# Reshaping a nanobody against a PIN domain protein

An aspartate sits just past the end of a helix, between a pair of leucines and a pair of alanines, on a PIN domain-containing protein from the Rhizobium/Agrobacterium group. This patch was the target for a 119-residue nanobody. All structures and binding effects described here were computed, and none were measured.

Target sequence: MRVLLDTHMIIAIVQRKLTDRFPDVQRVLLDAATEGFVSVASLWEIAIKTRLGKLQPGLTLDVIPAYLQGTGLKILPIDIAHVITAADPEPETRDPFDRLLLAQCKVEGLQLATVDRLLADHPLALRL

Starting nanobody: QVQLVESGGGLVQAGGSLRLSCAASGYTKKGTKFGWYRQAPGKERELVAGISTSMGLWYYADSVKGRFTISRDNAKNTVYLQMNSLKPEDTAVYYCAARSREESSSSYWGQGTQVTVSS

In silico complex, binder last:
């Protein structure tokens, strides 16, 4: 199983609150059959929200990528194909970060781990 | 390359205990996650317990919570599954598995050890 984590789950990992907030995601990530991914799009969203004072991730922005790699997650860069591919089927969300994550899932053959009601019924969303 | 060897399986009466060991040889790096899996005849393999020391996280299937404990001894490069209050439903082949960020996209699996719980 190849899983792309949404930004909320990445924040929970950085804050060491995954067990409390997303126990089903914890189960999926602790499965040795699961290959877990973090999008650069989520890192960019975290950076924006942190600089705006809307998020306190609990680590400085410059150490977050190395911390996530140290947990065994793979960082997925943003390629041209990701940005020009439509999120398909059309998602209910208008959030550009979420739409890019869905496009990356389509291009890279990933399932999106999310609890967002606007995303959870999408065909590319992982059933938790 | 990582090789995994399970031991500690056997026959035990219901209500008894067993301790499974998974000795890892080769390079186990920070970020390596380990899991114990079981497969009963005619059933799919299921994750019983998982551990990631780099995340500081543990997982237990609902069917084993409070009875099973996963642990890791870094000095011995060994992962354990302590199984208490065993039930006939726990009868299965138990497998140890690992995944590391720095390996190819594969997980590593042991050959399995049989656990049989008699009534």
């Amino acid at each position: 199983m190849r899983v792309l984590l949404d930004t909320h789950m990445i924040i929970a990992i950085v804050q060491r609150k995954l067990t409390d907030r997303f126990p089903d995601v914890q189960r999926v990530l602790l499965d040795a059959a699961t290959e877990g991914f973090v999008s650069v799009a989520s890192l960019w969203e975290i950076a924006i929200k942190t600089r705006l004072g809307k998020l306190q991730p609990g680590l400085t922005l410059d150490v977050i990528p190395a911390y996530l790699q140290g947990t065994g997650l793979k960082i997925l860069p943003i390629d041209i194909a990701h940005v020009i591919t439509a999120a398909d089927p059309e998602p209910e969300t208008r959030d550009p970060f979420d739409r890019l994550l869905l496009a990356q899932c389509k291009v890279e053959g990933l399932q999106l781990a999310t609890v967002d009601r606007l995303l959870a019924d999408h065909p590319l969303a992982l059933r938790l | 390359q990582v090789q995994l060897v399970e031991s500690g399986g056997g026959l035990v009466q219901a209500g008894g205990s067993l301790r499974l060991s998974c000795a890892a040889s080769g390079y186990t790096k920070k970020g390596t996650k380990f899991g114990w899996y079981r497969q009963a005849p005619g059933k799919e393999r299921e994750l019983v317990a998982g551990i990631s020391t780099s995340m500081g996280l543990w997982y237990y299937a609902d069917s084993v919570k409070g009875r099973f404990t996963i642990s890791r001894d870094n000095a011995k490069n060994t992962v354990y599954l302590q199984m208490n209050s065993l039930k006939p439903e726990d009868t299965a082949v138990y497998y140890c598995a690992a995944r590391s960020r720095e390996e190819s996209s594969s997980s590593y699996w042991g050959q399995g050890t049989q656990v049989t719980v008699s009534s």

Residues are numbered sequentially along each chain, without an antibody numbering scheme. In the starting model, the binder's framework Tyr37 hydrogen-bonded to target Asp31, while its Lys33 and Arg99 bonded to the nearby backbone. CDR2 lay against target Gln26, Arg27, Leu30 and Thr71.

Every replacement was made in the binder. Each design was compared with the parent sequence, meaning the best one up to that point.

## R101N/S104P

Grafting R101N/S104P onto the starting sequence improved its predicted grip on the target. In CDR3, Arg101 had bonded to the backbone of target Gln69. The shorter Asn101 bonded to that of Gly70 and still touched Gly72. Pro104 packed against target Lys74, where serine had made no steady contact, and may also have stiffened the loop. Binder Lys33 lost two backbone bonds, but the pair was carried forward.

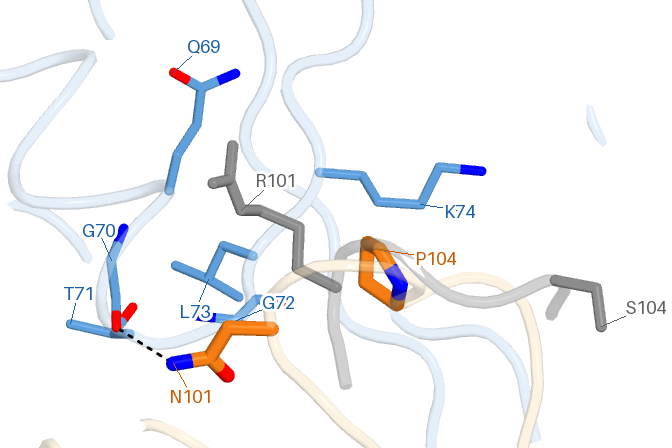
R101N/S104P beside target Gln69 to Lys74, with old side chains in gray, new ones in orange and target residues in blue. Only one of the repeated predictions is pictured each time, with dashes for its possible hydrogen bonds; some don't hold up in repeat predictions, and the text doesn't count them.

## S54R/N101L/P104G

S54R/N101L/P104G severely impaired predicted binding. The variant could not be placed reliably on the target, so its contacts were unknown. Leucine could not reproduce the side-chain hydrogen bonding of Asn101, glycine removed the ring that had touched target Lys74, and arginine added bulk near target Gly70 and Thr71. Any of these might have contributed. The parent sequence stayed.

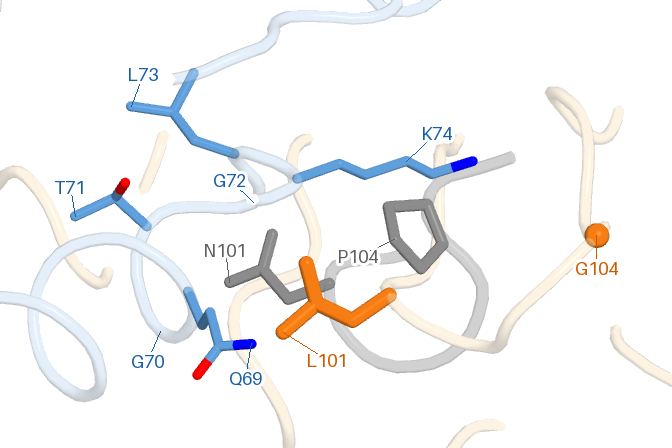
N101L/P104G near target Gln69 to Lys74.

## L57V/R99E

The modelled interface after L57V/R99E was much less stable, and no dependable pose emerged. Leu57 had rested on target Gln26 and Leu30, while Arg99 had bonded to the backbone of target Ala32 and Thr34. Glutamate cannot donate hydrogen bonds to carbonyls and would bring negative charge near target Glu35. That was a plausible cause, although valine's shorter reach may also have mattered. Neither replacement was kept.

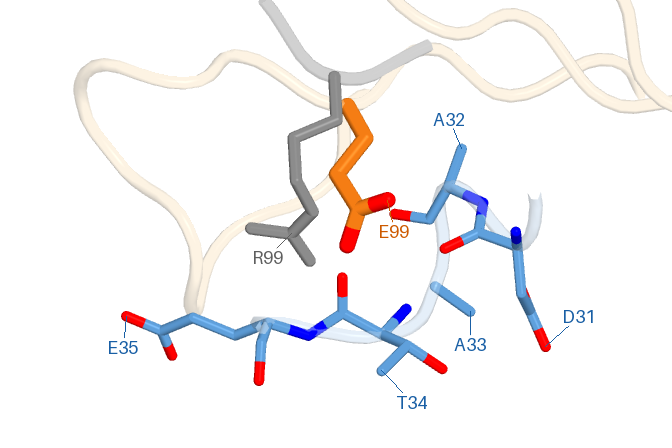
R99E near target Asp31 to Glu35, with the variant laid onto the parent's pose.

## S107L

For predicted binding, S107L was beneficial. Ser107 in CDR3 had only grazed target Ala32, whereas leucine packed on both Ala32 and Ala33. Binder Trp109 gave up its contact with Ala33, and binder Arg99 gained a bond to that residue's backbone. The two target methyl groups apparently suited a nonpolar partner with more reach than serine. This design became the parent sequence.

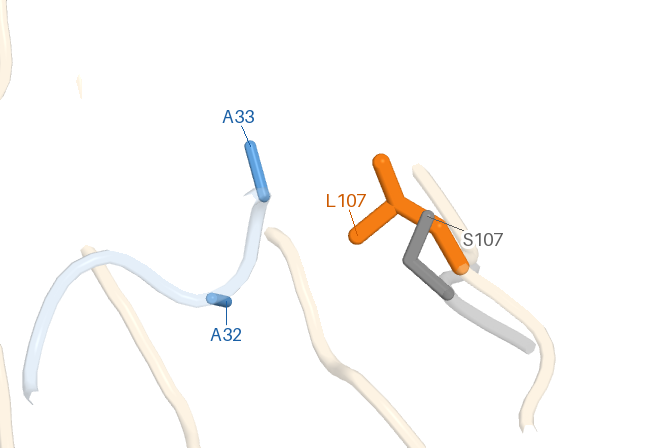
S107L beside target Ala32 and Ala33.

## S54D/A98D/S105G

The predicted grip of the S54D/A98D/S105G variant loosened sharply. Ser54 had bonded to the backbone of target Gly70, but aspartate only brushed that region, probably because a carboxylate is a poor partner for carbonyl oxygens. Position 98 made no steady contact in either form, and Gly105 lost serine's faint touch on target Lys74. Binder Arg99 also lost its bond to target Thr34. The design was dropped.

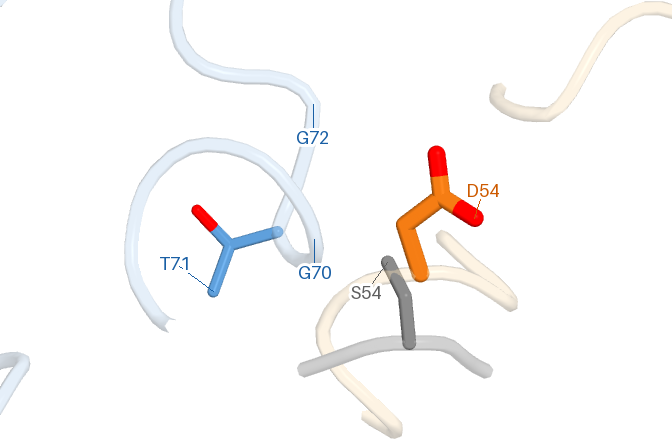
S54D near target Gly70, Thr71 and Gly72.

## F34V/M55L/W58T

Adding F34V/M55L/W58T to the parent sequence strengthened its predicted hold. The replaced positions explained little: residue 34 stayed off the target, Leu55 packed on target Thr71 as methionine had, and Thr58 kept a main-chain bond to target Gln26. Nearby, binder Ser54 moved its hydrogen bond from target Gly70 to Thr71 and packed there too, suggesting that CDR2 had settled differently. All three replacements were carried forward.

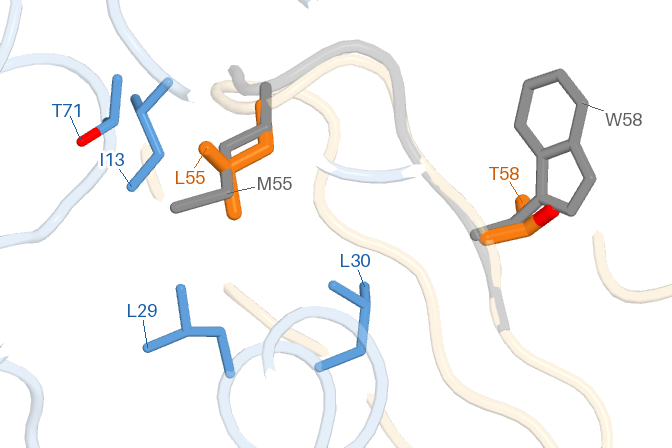
M55L/W58T with target Ile13, Leu29, Leu30 and Thr71.

## K33M/S54Q/A98Y

K33M/S54Q/A98Y greatly weakened binding in the model. Lys33 in CDR1 had bonded to the backbone of target Leu29, Asp31 and Thr34. Methionine packed on target Leu30 and Ala32 but had no amino group to replace those bonds. Gln54 likewise kept packing while losing serine's bond to target Thr71, and Tyr98 found no steady partner. Nonpolar contact seemed a poor trade for the backbone bonds, and the parent sequence was retained.

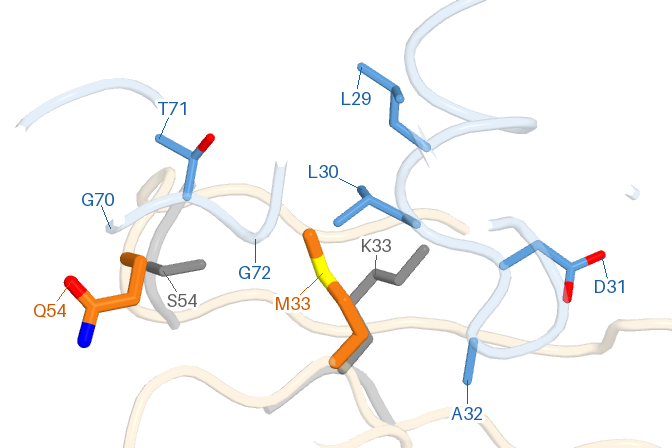
K33M/S54Q with target Leu29 to Ala32 and Gly70 to Gly72.

## I51R/S52G

After I51R/S52G, the interface was predicted to be far less stable. Both positions made only glancing contact with target Leu30, before and after. The changes appeared elsewhere in CDR2: Ser54 lost target Thr71 and Leu57 lost target Leu18, although Thr53 gained a bond to the backbone of target Gly70. A new charge beside a flexible glycine may have disturbed the loop's shape. The pair was discarded.

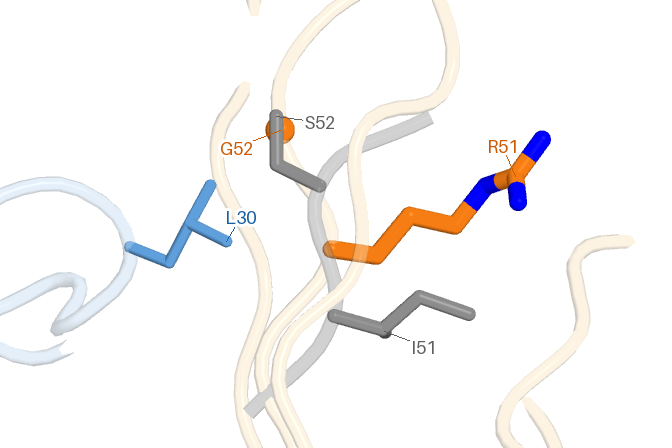
I51R/S52G near target Leu30.

## T53L

T53L was detrimental to predicted binding. Neither threonine nor leucine touched the target steadily, and the only contact lost was between binder Leu57 and target Leu18. An indirect effect on CDR2 was possible, but the contacts offered no clear explanation. Thr53 stayed.

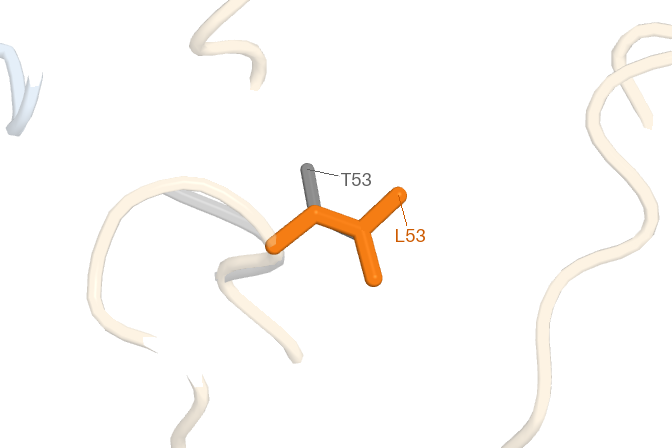
T53L, with no target residue close enough to be drawn.

## G50M/S54G

With G50M/S54G, the computed grip slackened greatly, leaving no trustworthy pose. Gly50 had lain just within reach of target Leu30, where there may have been little room for methionine. Glycine at 54 removed the side chain that had sat against target Thr71. The two effects could not be separated, and the parent sequence remained.

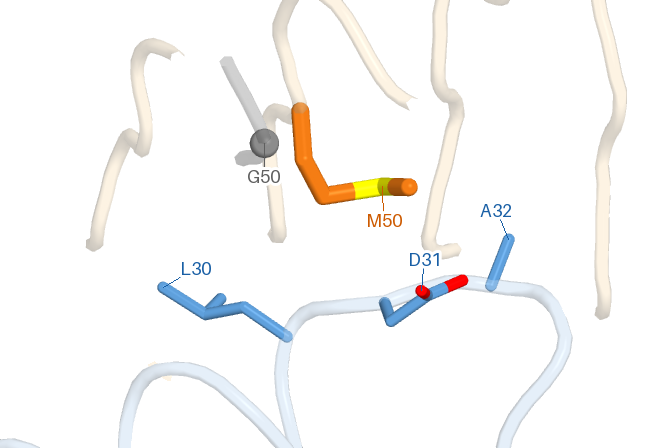
G50M near target Leu30, Asp31 and Ala32.

## G50L/I51L/S54F

Introducing G50L/I51L/S54F badly eroded the predicted hold, again without a reliable placement. Gly50 and Ile51 had only skimmed target Leu30. Leu50 added bulk there, while Phe54 put a large ring where a small hydroxyl had met target Thr71. Crowding was a reasonable but unconfirmed explanation. None of the three was kept.

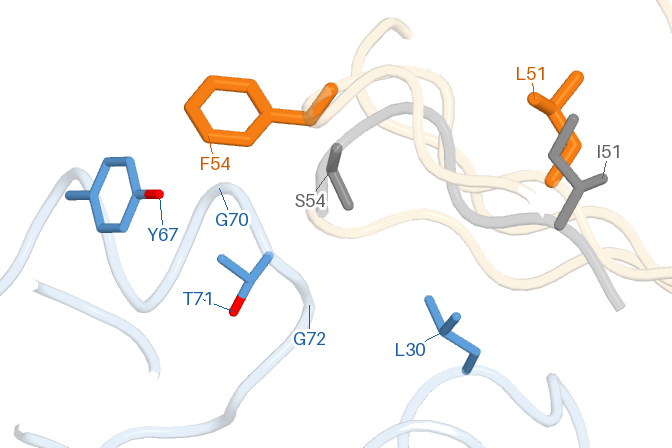
S54F/I51L with target Leu30, Tyr67 and Gly70 to Gly72.

## G31Q/L57S

G31Q/L57S strongly reduced predicted binding. Binder position 31 had no steady contact either way. Leu57 had packed on target Leu18 and Gln26, whereas serine offered only a hydrogen bond to Gln26. Binder Thr58 lost its own bond to that glutamine, and binder Leu55 shifted from target Thr71 to Leu29 and Leu30. The leucine at 57 may have been holding CDR2 in place. The parent sequence was unchanged.

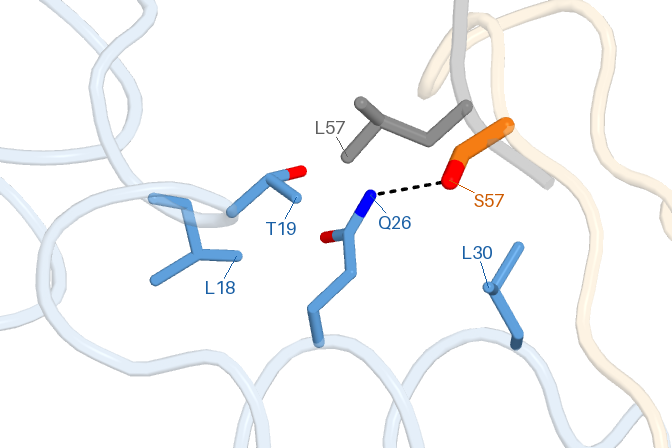
L57S with target Leu18, Thr19, Gln26 and Leu30.

## S52H/S54V

The modelled interface after S52H/S54V was more stable. Ser52 had scarcely reached target Leu30, but histidine packed on both Leu30 and Thr71 and bonded to the Thr71 backbone. Val54 lost serine's hydrogen bond while keeping its packing on Thr71. The imidazole thus seemed to take over the polar role and bridge two parts of the site. Binder Thr32 also gained contact with target Thr71, and binder Tyr37 bonded to the backbone of target Ala33. The pair entered the parent sequence.

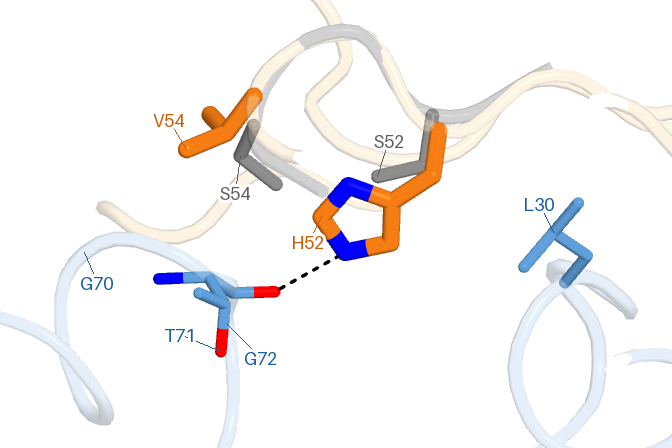
S52H/S54V with target Leu30 and Gly70 to Gly72.

## L57Q/T58G/Y59W

For binding as modelled, L57Q/T58G/Y59W was highly detrimental. Gln57 exchanged leucine's packing on target Gln26 and Leu30 for a bond to target Thr19. Gly58 lost the main-chain bond to Gln26, perhaps through added flexibility. Trp59 covered target Arg27 and Leu30 much as tyrosine had, so the first two replacements looked the likelier causes. The design was set aside.

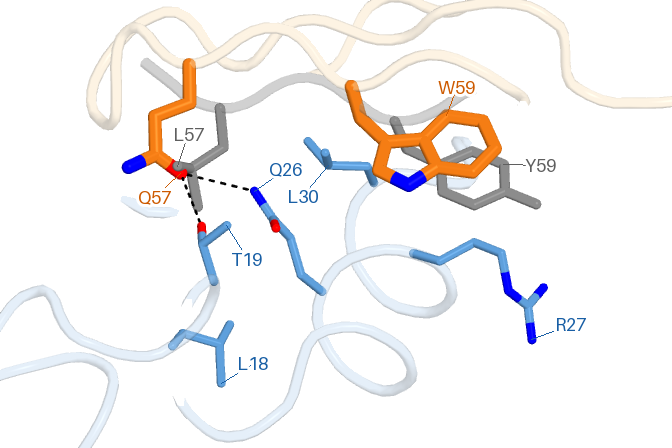
L57Q/Y59W with target Leu18, Thr19, Gln26, Arg27 and Leu30.

## L107Y

The L107Y variant was predicted to grip much more loosely. Tyrosine still packed on target Ala32 and Ala33. However, binder Tyr37 lost its bond to Ala33, and binder Asn101 and Pro104 lost their packing on target Gly70 and Lys74. The larger ring may have displaced CDR3. With serine also inferior here, a medium-sized aliphatic side chain appeared to fit best, and Leu107 stayed.

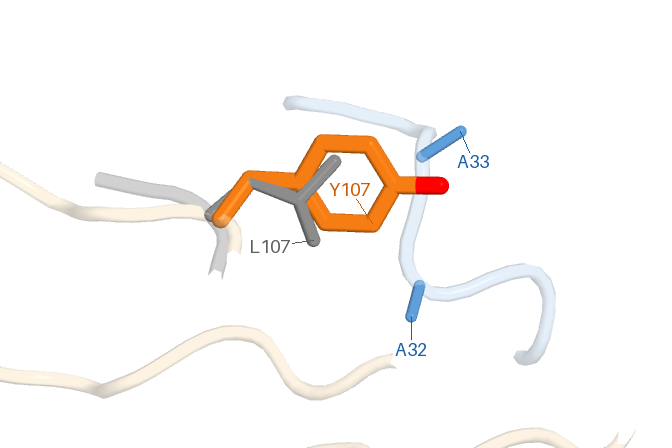
L107Y beside target Ala32 and Ala33.

## V54Y/L57Y

Placing V54Y/L57Y on the parent sequence greatly loosened its computed grip. Tyr54 lost valine's packing on target Thr71 and only grazed Gly70. Tyr57 kept target Leu30 but lost Gln26. Binder His52 also came away from Leu30, and binder Thr32 from Thr71, suggesting that the two rings were too bulky for CDR2 to sit closely. Neither was retained.

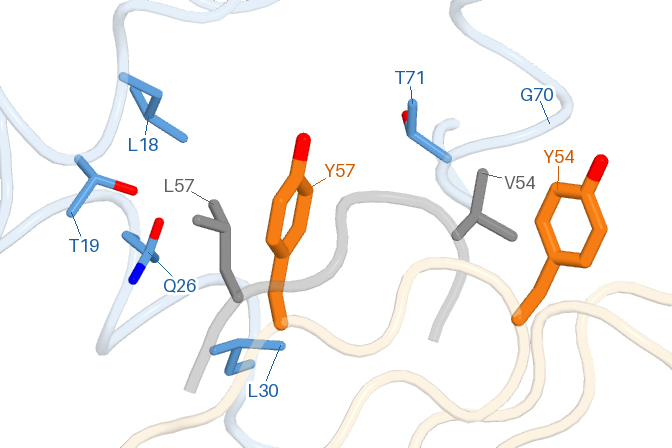
V54Y/L57Y with target Leu18, Thr19, Gln26, Leu30, Gly70 and Thr71.

## L55D/N101L

L55D/N101L heavily impaired predicted binding. Leu55 had packed on target Thr71 and made a main-chain bond to target Arg16, and aspartate did neither. Leu101 touched target Thr71 and Gly72 but lost asparagine's bond to the Gly70 backbone. Binder Thr32 and Val54 also lost Thr71. A charge on a packing surface and a missing hydrogen-bond donor were both plausible causes. The parent sequence stood.

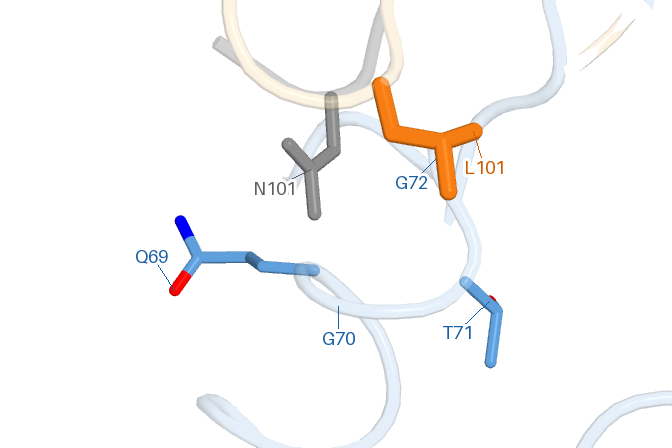
N101L beside target Gln69 to Gly72.

## The final design

The best design was the one produced by S52H/S54V. It carried F34V/S52H/S54V/M55L/W58T/R101N/S104P/S107L, had a confidently modelled interface, and was predicted to bind far better than the starting nanobody.

Final nanobody: QVQLVESGGGLVQAGGSLRLSCAASGYTKKGTKVGWYRQAPGKERELVAGIHTVLGLTYYADSVKGRFTISRDNAKNTVYLQMNSLKPEDTAVYYCAARSNEEPSSLYWGQGTQVTVSS

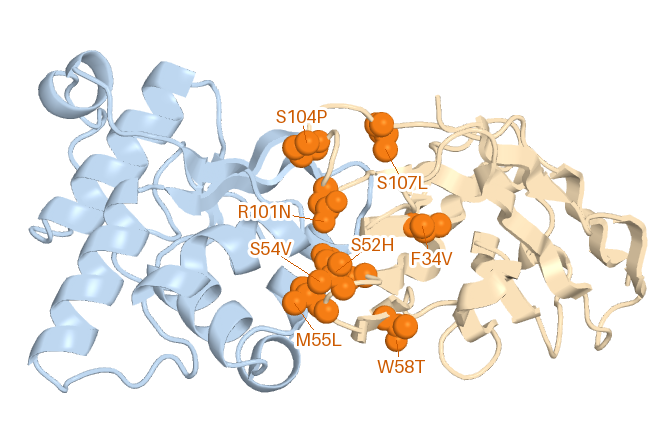
The final complex, with the target in pale blue, the binder in pale orange and side chains that differ from the start as orange spheres.

## What this target wants from a binder

The predictions favored hydrogen-bond donors facing the target's backbone from Leu29 to Thr34. Binder Lys33 and Arg99 filled that role, with Tyr37 bonding to target Asp31 and the adjacent backbone, and Leu47 packing on Asp31. The target's alanine pair was best covered by leucine at binder position 107, the clearest preference because it was tested alone.

Around target Leu30 and Thr71, the models favored His52 for combined packing and hydrogen bonding, with compact nonpolar side chains at 54 and 55. Leu57 and Tyr59 covered the target helix bearing Gln26 and Arg27, and Thr58 bonded to Gln26 through its main chain. In CDR3, Asn101 met the backbone of target Gly70, Pro104 packed on target Lys74, and Ser105 bonded to target Glu35 and Lys74.

The predictions argued against tyrosine at 107 and leucine at 53. They also disfavored designs with added bulk at 50, large or charged residues at 54, acidic residues at 55 or 99, leucine at 101, or the loss of Lys33 or Leu57. Those replacements were only tested in combinations, so their individual costs remained uncertain.